# Substitutions in an antibody Fv against a Salmoninae CARD domain-containing protein

Target, a CARD domain-containing protein from Salmoninae: MAAEGLNKERVNMVKRLTEANIKCLVDILFSKNVINQFEKEAIMEAHGRADKARFLVDITYAKGERASELMITLLKEVDPTLYNDIFLRTDSMDCMDGSTVFNMR

Starting Fv: VH: QVQLVQSGAEVKKPGASVKVSCKAFGYTFTRSGIHWVRQAPGQGLEWVGWILSRSGKTNYAQKFQGRVTMTRDTSISTAYMELSRLRSDDTAVYYCARHLISPARTYIWGQGTMVTVSS VL: DIQMTQSPSSVSASVGDRVTIACRASESNEFNLNWYQQRPGKAPQLLIYAASRLLSGVPSRFSGSGSGTDFTLTINSLQPEDFATYYCQQSYGNQMTFGGGTKLEIK

In silico complex, binder last:
């Protein structure tokens, strides 16, 4: 389940999300009405990148399965490498240059 | 122990202003925000606005825009709500409440401050 | 902004009964809906956030459901301490609004 998957990877998300990633995700989640204005402002005023990431992940997880699915989908667009490392690490190869890549099991 | 303690009851005349305080105990004041909610006697809850404790950034309900000012003093962990140009229909209990930003599931309310506006 | 219509305005019930309280938003607010309980003379307390997520320490007899515009709070087996007034609140966007409240009275 997306919410459980997001929560499982909380530490990795907090460690690896950049300030730019956080700002982009927050802006999109707000524009899609997943988070409200209070939550957006609270995340962005947090002291330091790691606290911003904690608030972002924790607020999204607390909002449930649909919010968590959207967050994970948006991560794929914002940081495909991080998405692949966290959520697709078992069976997939990332294709960055357009070369043909096949999935192995 | 986590709690919010509000200033005492106030009696005001129409046209005056009131400033209600809300002092936080037992948590890091700057890592959260404060909502202000009021309740007229026998009536429902009405949102007044919020303030982010660290930055002081505010958002007010449209009904109160231009009459309400929310501030805070981080050195004493206290939030304030000032309502100006008081009318009799501003008579209510005014609550502050901690807005949950982190995974801590504690939603804490102050005890309420009765503001009575009468001539 | 988004108006919240809550029904019924009051309900009489007995201990052990199942009660359902409805809340309707004038526009879709997704899952940005909270439920509060207020006992007489006391400040409100949050029960449910994000339409269906119980706050820690809230008894499992409380449940919330719905999405979009139509939301319900259900209490499956009323206890004496559940006789209170209940409010829904939308938390979407930059304006927050409460429903009119539902007073739950002992029969």
């Amino acid at each position: 389940m997306a919410a459980e998957g997001l929560n499982k990877e909380r530490v990795n998300m907090v460690k690896r999300l950049t300030e730019a990633n956080i700002k982009c995700l927050v802006d999109i989640l707000f524009s899609k009405n997943v988070i409200n204005q209070f939550e957006k402002e609270a995340i962005m005023e947090a002291h330091g990148r790691a606290d911003k990431a904690r608030f972002l992940v924790d607020i999204t997880y607390a909002k449930g399965e649909r919010a968590s699915e959207l967050m994970i989908t948006l991560l794929k667009e914002v940081d495909p490498t991080l998405y692949n490392d966290i959520f697709l690490r078992t069976d997939s190869m990332d294709c960055m240059d357009g070369s043909t890549v096949f999935n192995m099991r | 122990q986590v709690q919010l303690v509000q200033s005492g009851a106030e009696v005001k005349k129409p046209g005056a202003s009131v400033k209600v305080s809300c002092k936080a105990f037992g948590y890091t004041f700057t890592r959260s925000g404060i909502h202000w909610v009021r309740q007229a006697p026998g009536q429902g809850l009405e949102w007044v606005g919020w303030i982010l404790s660290r930055s002081g950034k505010t958002n007010y309900a449209q009904k109160f825009q231009g009459r309400v000012t929310m501030t805070r003093d981080t050195s004493i962990s206290t939030a304030y709500m000032e309502l100006s140009r008081l009318r009799s229909d501003d008579t209510a209990v005014y609550y502050c409440a901690r807005h949950l930003i982190s995974p801590a599931r504690t939603y804490i309310w102050g005890q309420g401050t009765m503001v009575t506006v009468s001539s | 902004d988004i108006q919240m219509t809550q029904s019924p305005s009051s309900v009489s019930a007995s201990v052990g009964d199942r009660v359902t309280i409805a809340c309707r938003a004038s526009e879709s607010n997704e899952f940005n809906l909270n439920w509060y309980q207020q006992r007489p003379g006391k400040a409100p307390q949050l029960l449910i956030y994000a339409a269906s997520r119980l706050l820690s320490g809230v008894p499992s007899r409380f449940s919330g459901s719905g999405s979009g515009t139509d939301f319900t709070l259900t209490i499956n087996s009323l206890q004496p301490e559940d006789f209170a007034t209940y409010y829904c609140q939308q938390s979407y966007g930059n304006q927050m609004t409460f429903g009119g409240g539902t007073k739950l009275e002992i029969k």

The site was largely helical. VH covered the target's hydrophobic F38, A42 and F55 and the acidic E41, E45, D51 and D58, while VL met target N33, N36, A62, K63 and R66. Binder residues are prefixed VH or VL, and numbering is sequential along each chain. Every structure and binding outcome here came from computation rather than experiment.

## VH R to N at position 54

The first design, R to N at VH position 54, was predicted to bind about as strongly as the starting Fv, which remained the incumbent. In CDR-H2, the arginine had rested against target E45 and H47. Asparagine only grazed E45, and VH W50 lost target Q37, suggesting that these contacts contributed little.

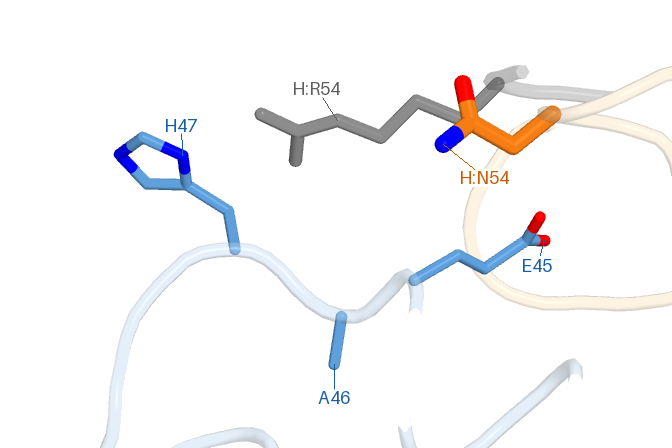
VH R54 (gray) replaced by N (orange), with target E45, A46 and H47 (blue). Each close-up shows one of several predicted models, with close polar atoms joined by dashes; some don't hold up in repeat predictions, and the text doesn't count them.

## VH S to D at position 55

When S was changed to D at VH position 55, predicted binding fell far below the incumbent's. The CDR-H2 serine had hydrogen-bonded to target E45 through both backbone and side chain. The aspartate design could not be placed reliably, so repulsion from E45 was only a plausible explanation.

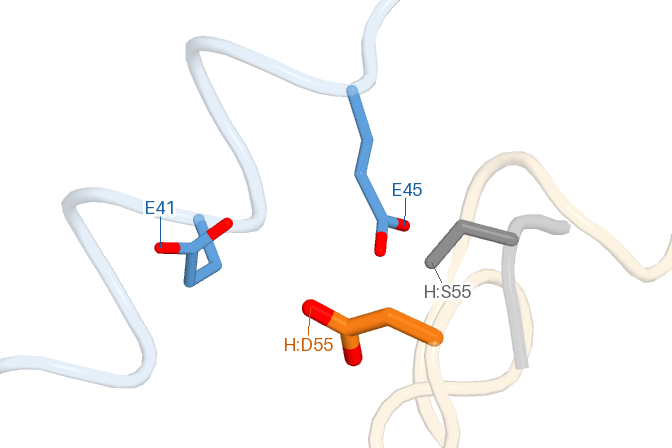
VH S55 replaced by D, with target E41 and E45.

## VH P to K at position 103

With P to K at VH position 103, the modelled binder held the target far more firmly and became the incumbent. The CDR-H3 proline had lain against target D58, whereas lysine merely brushed A62. Elsewhere, VH A104 gained contact with target K63, and VL S28 and VL N32 gained hydrogen bonds to target N33 and N36 respectively, although VH S55 lost its backbone bond to E45. Removing proline's constraint may have let the interface settle differently.

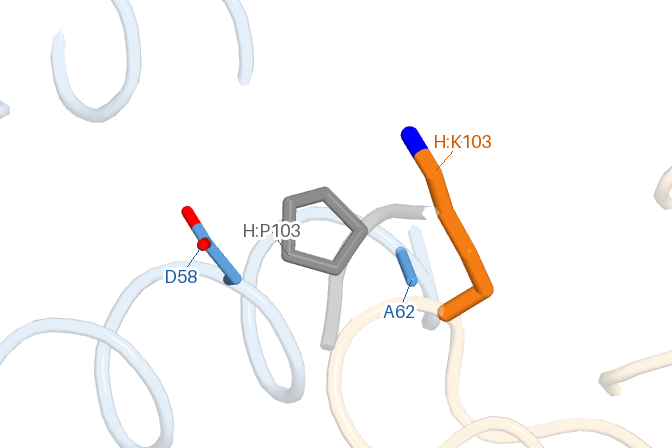
VH P103 replaced by K, with target D58 and A62.

## VH R to Q at position 54

A design carrying R to Q at VH position 54 roughly matched the incumbent in predicted binding and was not kept. Arginine here had hydrogen-bonded to target H47 and the E45 backbone. Glutamine retained only the H47 bond, so the other appeared dispensable.

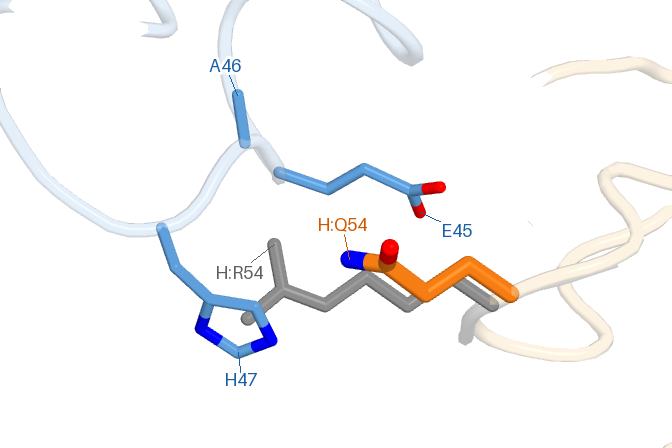
VH R54 replaced by Q, with target E45, A46 and H47.

## VH I to P at position 101

Once edited from I to P at VH position 101, the Fv was expected to bind less strongly than the incumbent. The CDR-H3 isoleucine had covered target F38, A42 and F55; proline touched F38 and I59. VH S102 also lost F55, and the VH A104 and VL S28 contacts disappeared. Poorer coverage of the hydrophobic patch probably contributed.

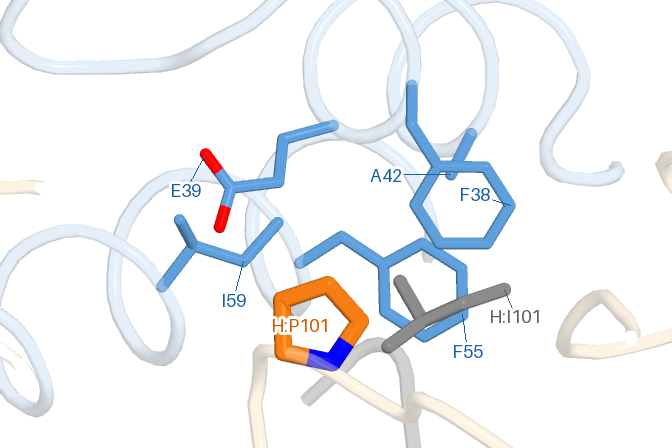
VH I101 replaced by P, with target F38, A42, F55 and I59.

## VL N to D at position 32

With N to D at VL position 32, the modelled hold was about as firm, and the incumbent stayed. In CDR-L1, aspartate kept the hydrogen bond to target N36 and replaced one to K63 with a salt bridge. However, it lost asparagine's bonds to the target N33 and V34 backbones and sat near the like-charged E39. These effects may have cancelled.

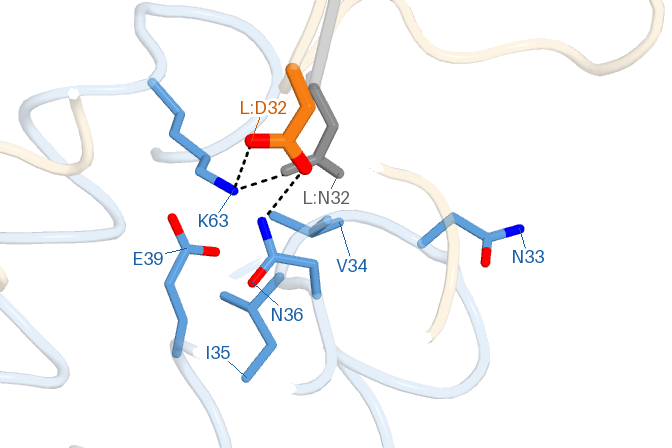
VL N32 replaced by D, with target N33, V34, N36, E39 and K63.

## VL R to E at position 53

Evaluation of R to E at VL position 53 gave similar predicted binding, leaving the incumbent in place. The CDR-L2 arginine had hydrogen-bonded to the target A62 backbone and leaned on K63 and G64. Glutamate only skimmed A62, G64 and E65, suggesting little dependence on this side chain.

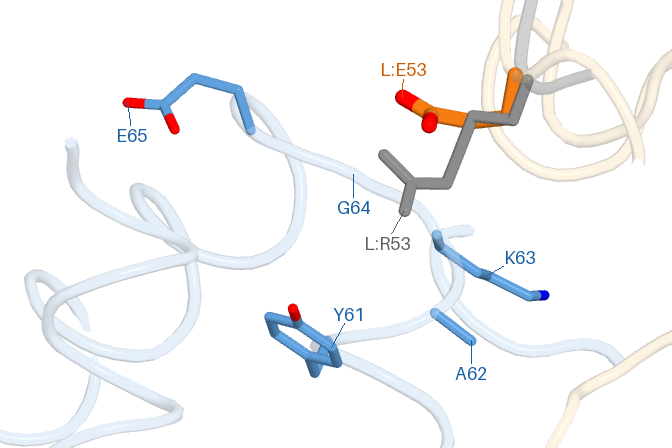
VL R53 replaced by E, with target A62, K63, G64 and E65.

## VH R to K at position 31 and VL R to N at position 53

When R to K at VH position 31 accompanied R to N at VL position 53, predicted binding hardly changed, and neither was kept. In CDR-H1, lysine gave up arginine's salt bridge to target D51 and its contact with F55. VL N53 lost the bond to target A62 and only brushed A62 and K63. Neither arginine appeared essential.

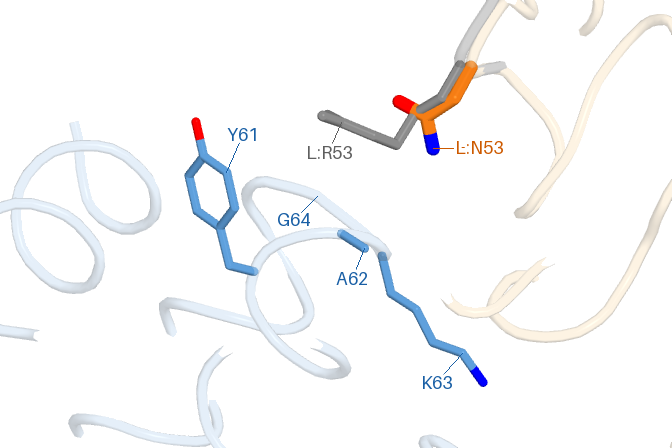
VL R53 replaced by N, with target Y61, A62, K63 and G64.

## VH H to Y at position 99

With H to Y at VH position 99, the binder was predicted to hold about as firmly, and the incumbent stood. Tyrosine preserved this CDR-H3 residue's contact with target F38 and added packing and a hydrogen bond to E39, without evident benefit.

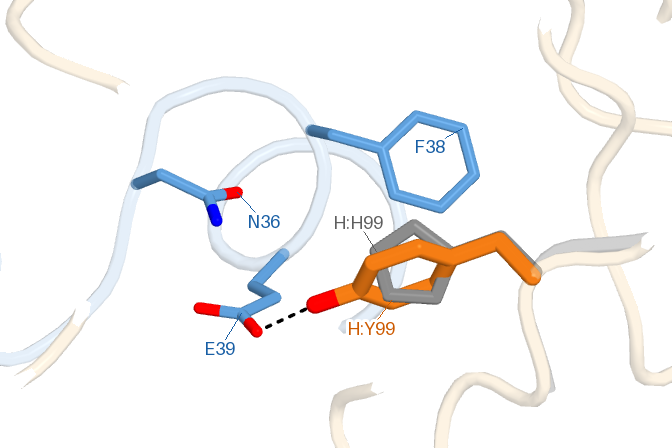
VH H99 replaced by Y, with target N36, F38 and E39.

## VH I to Y at position 101

The design with I to Y at VH position 101 was predicted to bind far more weakly than the incumbent. Tyrosine still touched target F38, A42 and F55. VH A104, VL S28 and VL F31 lost contacts with target K63, N33 and V34 respectively, while two backbone hydrogen bonds formed elsewhere. The larger ring may have shifted the Fv, although the contacts did not explain so large a loss.

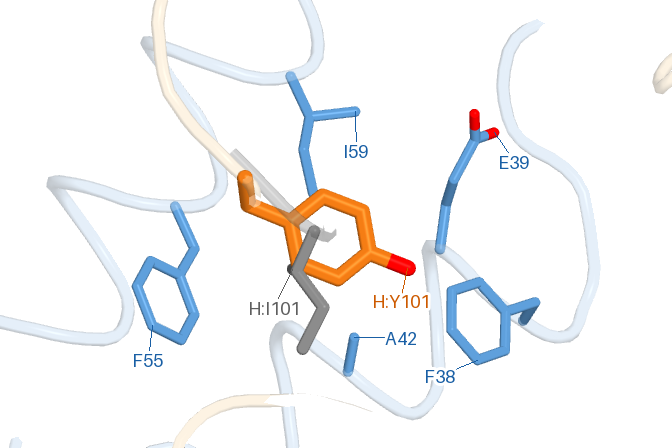
VH I101 replaced by Y, with target F38, A42, F55 and I59.

## VH L to D at position 100

After a change from L to D at VH position 100, the Fv was expected to bind more strongly, and it became the incumbent. Neither residue made a stable target contact. An effect on CDR-H3 conformation or overall charge was possible, but the contacts offered no explanation.

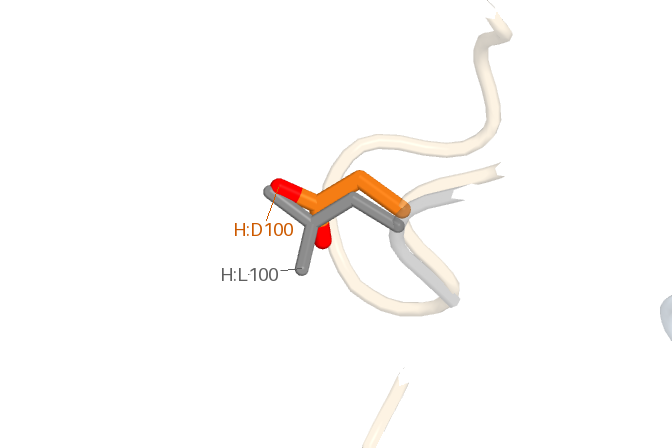
VH L100 replaced by D, with no target residue near enough to draw.

## VH K to S at position 103 and VL Y to F at position 92

With K to S at VH position 103 and Y to F at VL position 92, the modelled binder held less firmly than the incumbent. Serine lost lysine's glancing contact with target A62. In CDR-L3, phenylalanine lacked the hydroxyl but still met target N33, while VL F31 lost target L70. The decline could not be assigned to either substitution.

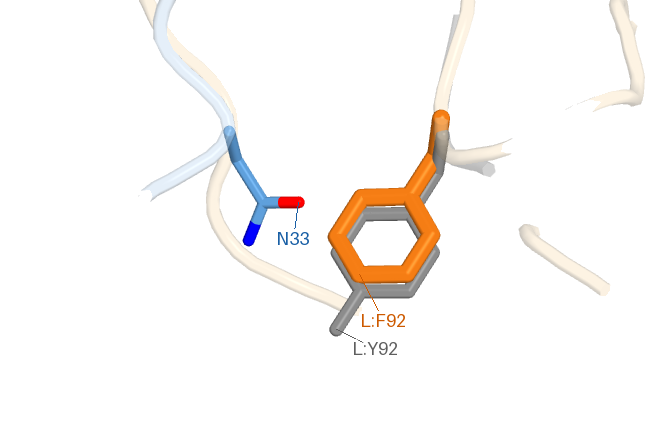
VL Y92 replaced by F, with target N33.

## VH H to F at position 99

Evaluation of H to F at VH position 99 gave weaker predicted binding than the incumbent's. Phenylalanine kept target F38 and reached E39, but VH I101 lost F38 amid other rearrangements. Since tyrosine had been tolerated in an earlier incumbent, a ring beside this carboxylate may need a polar group.

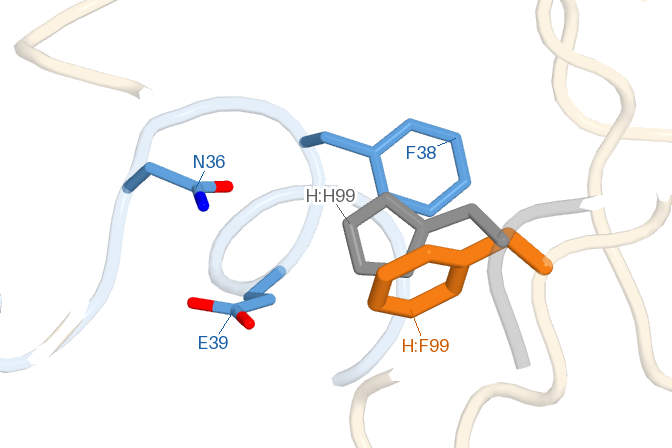
VH H99 replaced by F, with target N36, F38 and E39.

## VH K to Y at position 57

When K was changed to Y at VH position 57, the Fv was expected to bind far less strongly than the incumbent. This CDR-H2 residue still lay against target E41 but lost its salt bridge, and the bridge from VL E30 to target R66 also disappeared. Packing apparently could not replace charge pairing.

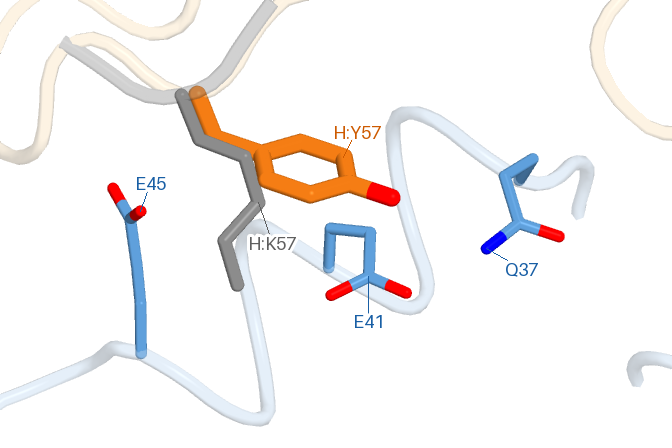
VH K57 replaced by Y, with target Q37, E41 and E45.

## VH L to I at position 52 and R to N at position 54

With L to I at VH position 52 and R to N at VH position 54, the predicted hold was about equal, and the incumbent remained. Isoleucine, like its isomer leucine, covered target F38, E41, A42 and E45. Both residues at VH position 54 only grazed E45.

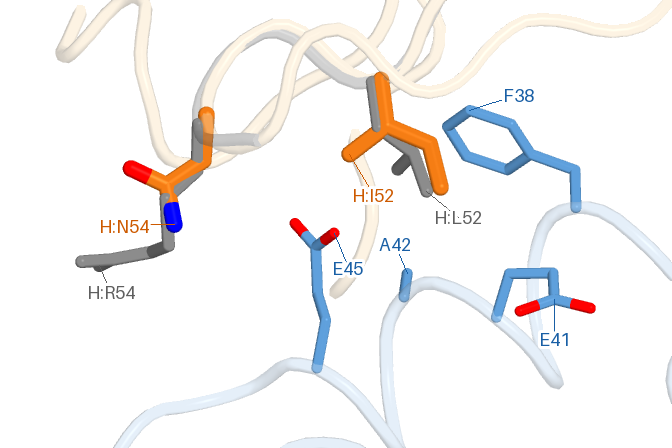
VH L52 replaced by I and R54 by N, with target F38, E41, A42 and E45.

## VH L to I at position 52 and Y to D at position 107

A design combining L to I at VH position 52 with Y to D at VH position 107 was predicted to bind more strongly and became the incumbent. Isoleucine kept leucine's partners, and VH S55 gained packing against target E45. Neither residue at VH position 107, in CDR-H3, touched the target consistently, so the source of the gain remained unclear.

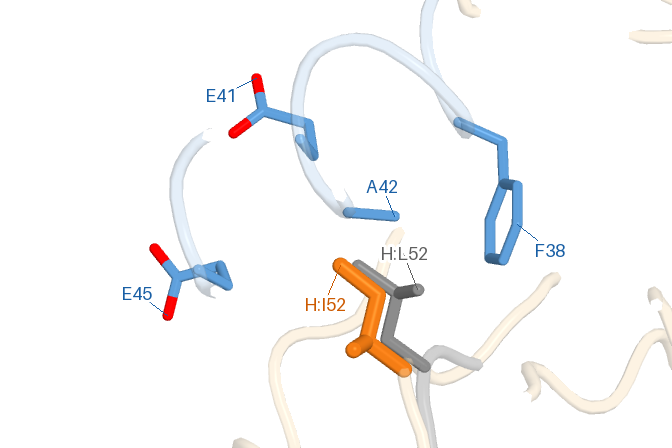
VH L52 replaced by I, with target F38, E41, A42 and E45.

## VH I to L at position 52 and R to H at position 54

Once edited from I to L at VH position 52 and R to H at VH position 54, the Fv was expected to bind about as strongly, so the incumbent was retained. Leucine covered the same patch. Histidine traded arginine's contact with target H47 for packing against A42 and E45 and a hydrogen bond to the A42 backbone, with no apparent advantage.

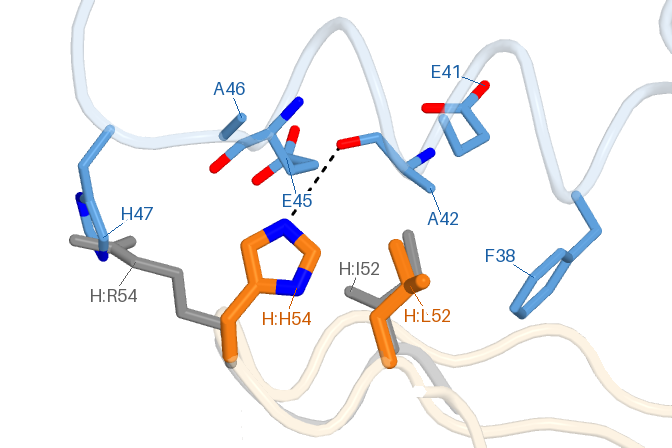
VH I52 replaced by L and R54 by H, with target F38, E41, A42, E45 and H47.

## The best design and the target's preferences

The best design was predicted to bind far more strongly than the start, with a confidently modelled interface. Its substitutions all lay in VH: L to I at position 52, L to D at position 100, P to K at position 103 and Y to D at position 107.

Final Fv: VH: QVQLVQSGAEVKKPGASVKVSCKAFGYTFTRSGIHWVRQAPGQGLEWVGWIISRSGKTNYAQKFQGRVTMTRDTSISTAYMELSRLRSDDTAVYYCARHDISKARTDIWGQGTMVTVSS VL: DIQMTQSPSSVSASVGDRVTIACRASESNEFNLNWYQQRPGKAPQLLIYAASRLLSGVPSRFSGSGSGTDFTLTINSLQPEDFATYYCQQSYGNQMTFGGGTKLEIK

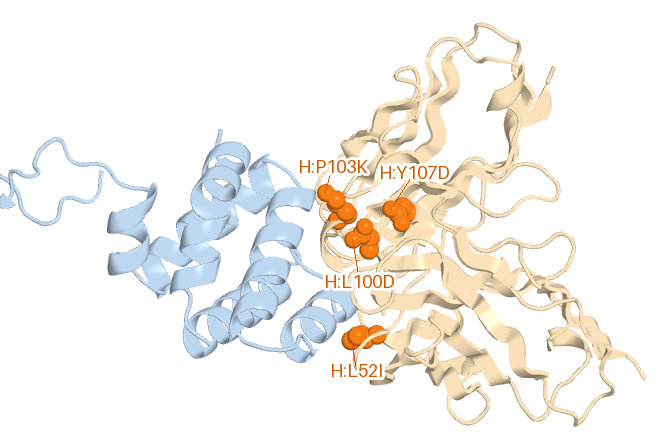
The final complex, with the target pale blue, the binder pale orange and the substituted side chains as orange spheres.

The predictions favored branched aliphatic side chains over the target's hydrophobic patch: isoleucine at VH position 101, and isoleucine or leucine at VH position 52. At the acidic edge they favored a positive charge, VH K57, against target E41 and a small hydrogen-bond donor, VH S55, against E45. A polar ring, histidine or tyrosine, suited VH position 99. CDR-H3 did better with VH K103 and VH D100 despite little direct contact, while VH D107 was tested only alongside VH I52.

In the final model, VL F31 and VL Y92 supplied aromatic packing around target N33, VL N32 and VL S91 hydrogen-bonded to target N36, and VL E30 paired with target R66, though these roles were mostly untested. VH positions 31 and 54 and VL positions 32 and 53 tolerated the substitutions tried. In VH, the predictions disfavored aspartate at 55, tyrosine at 57, phenylalanine at 99, proline or tyrosine at 101, and proline at 103.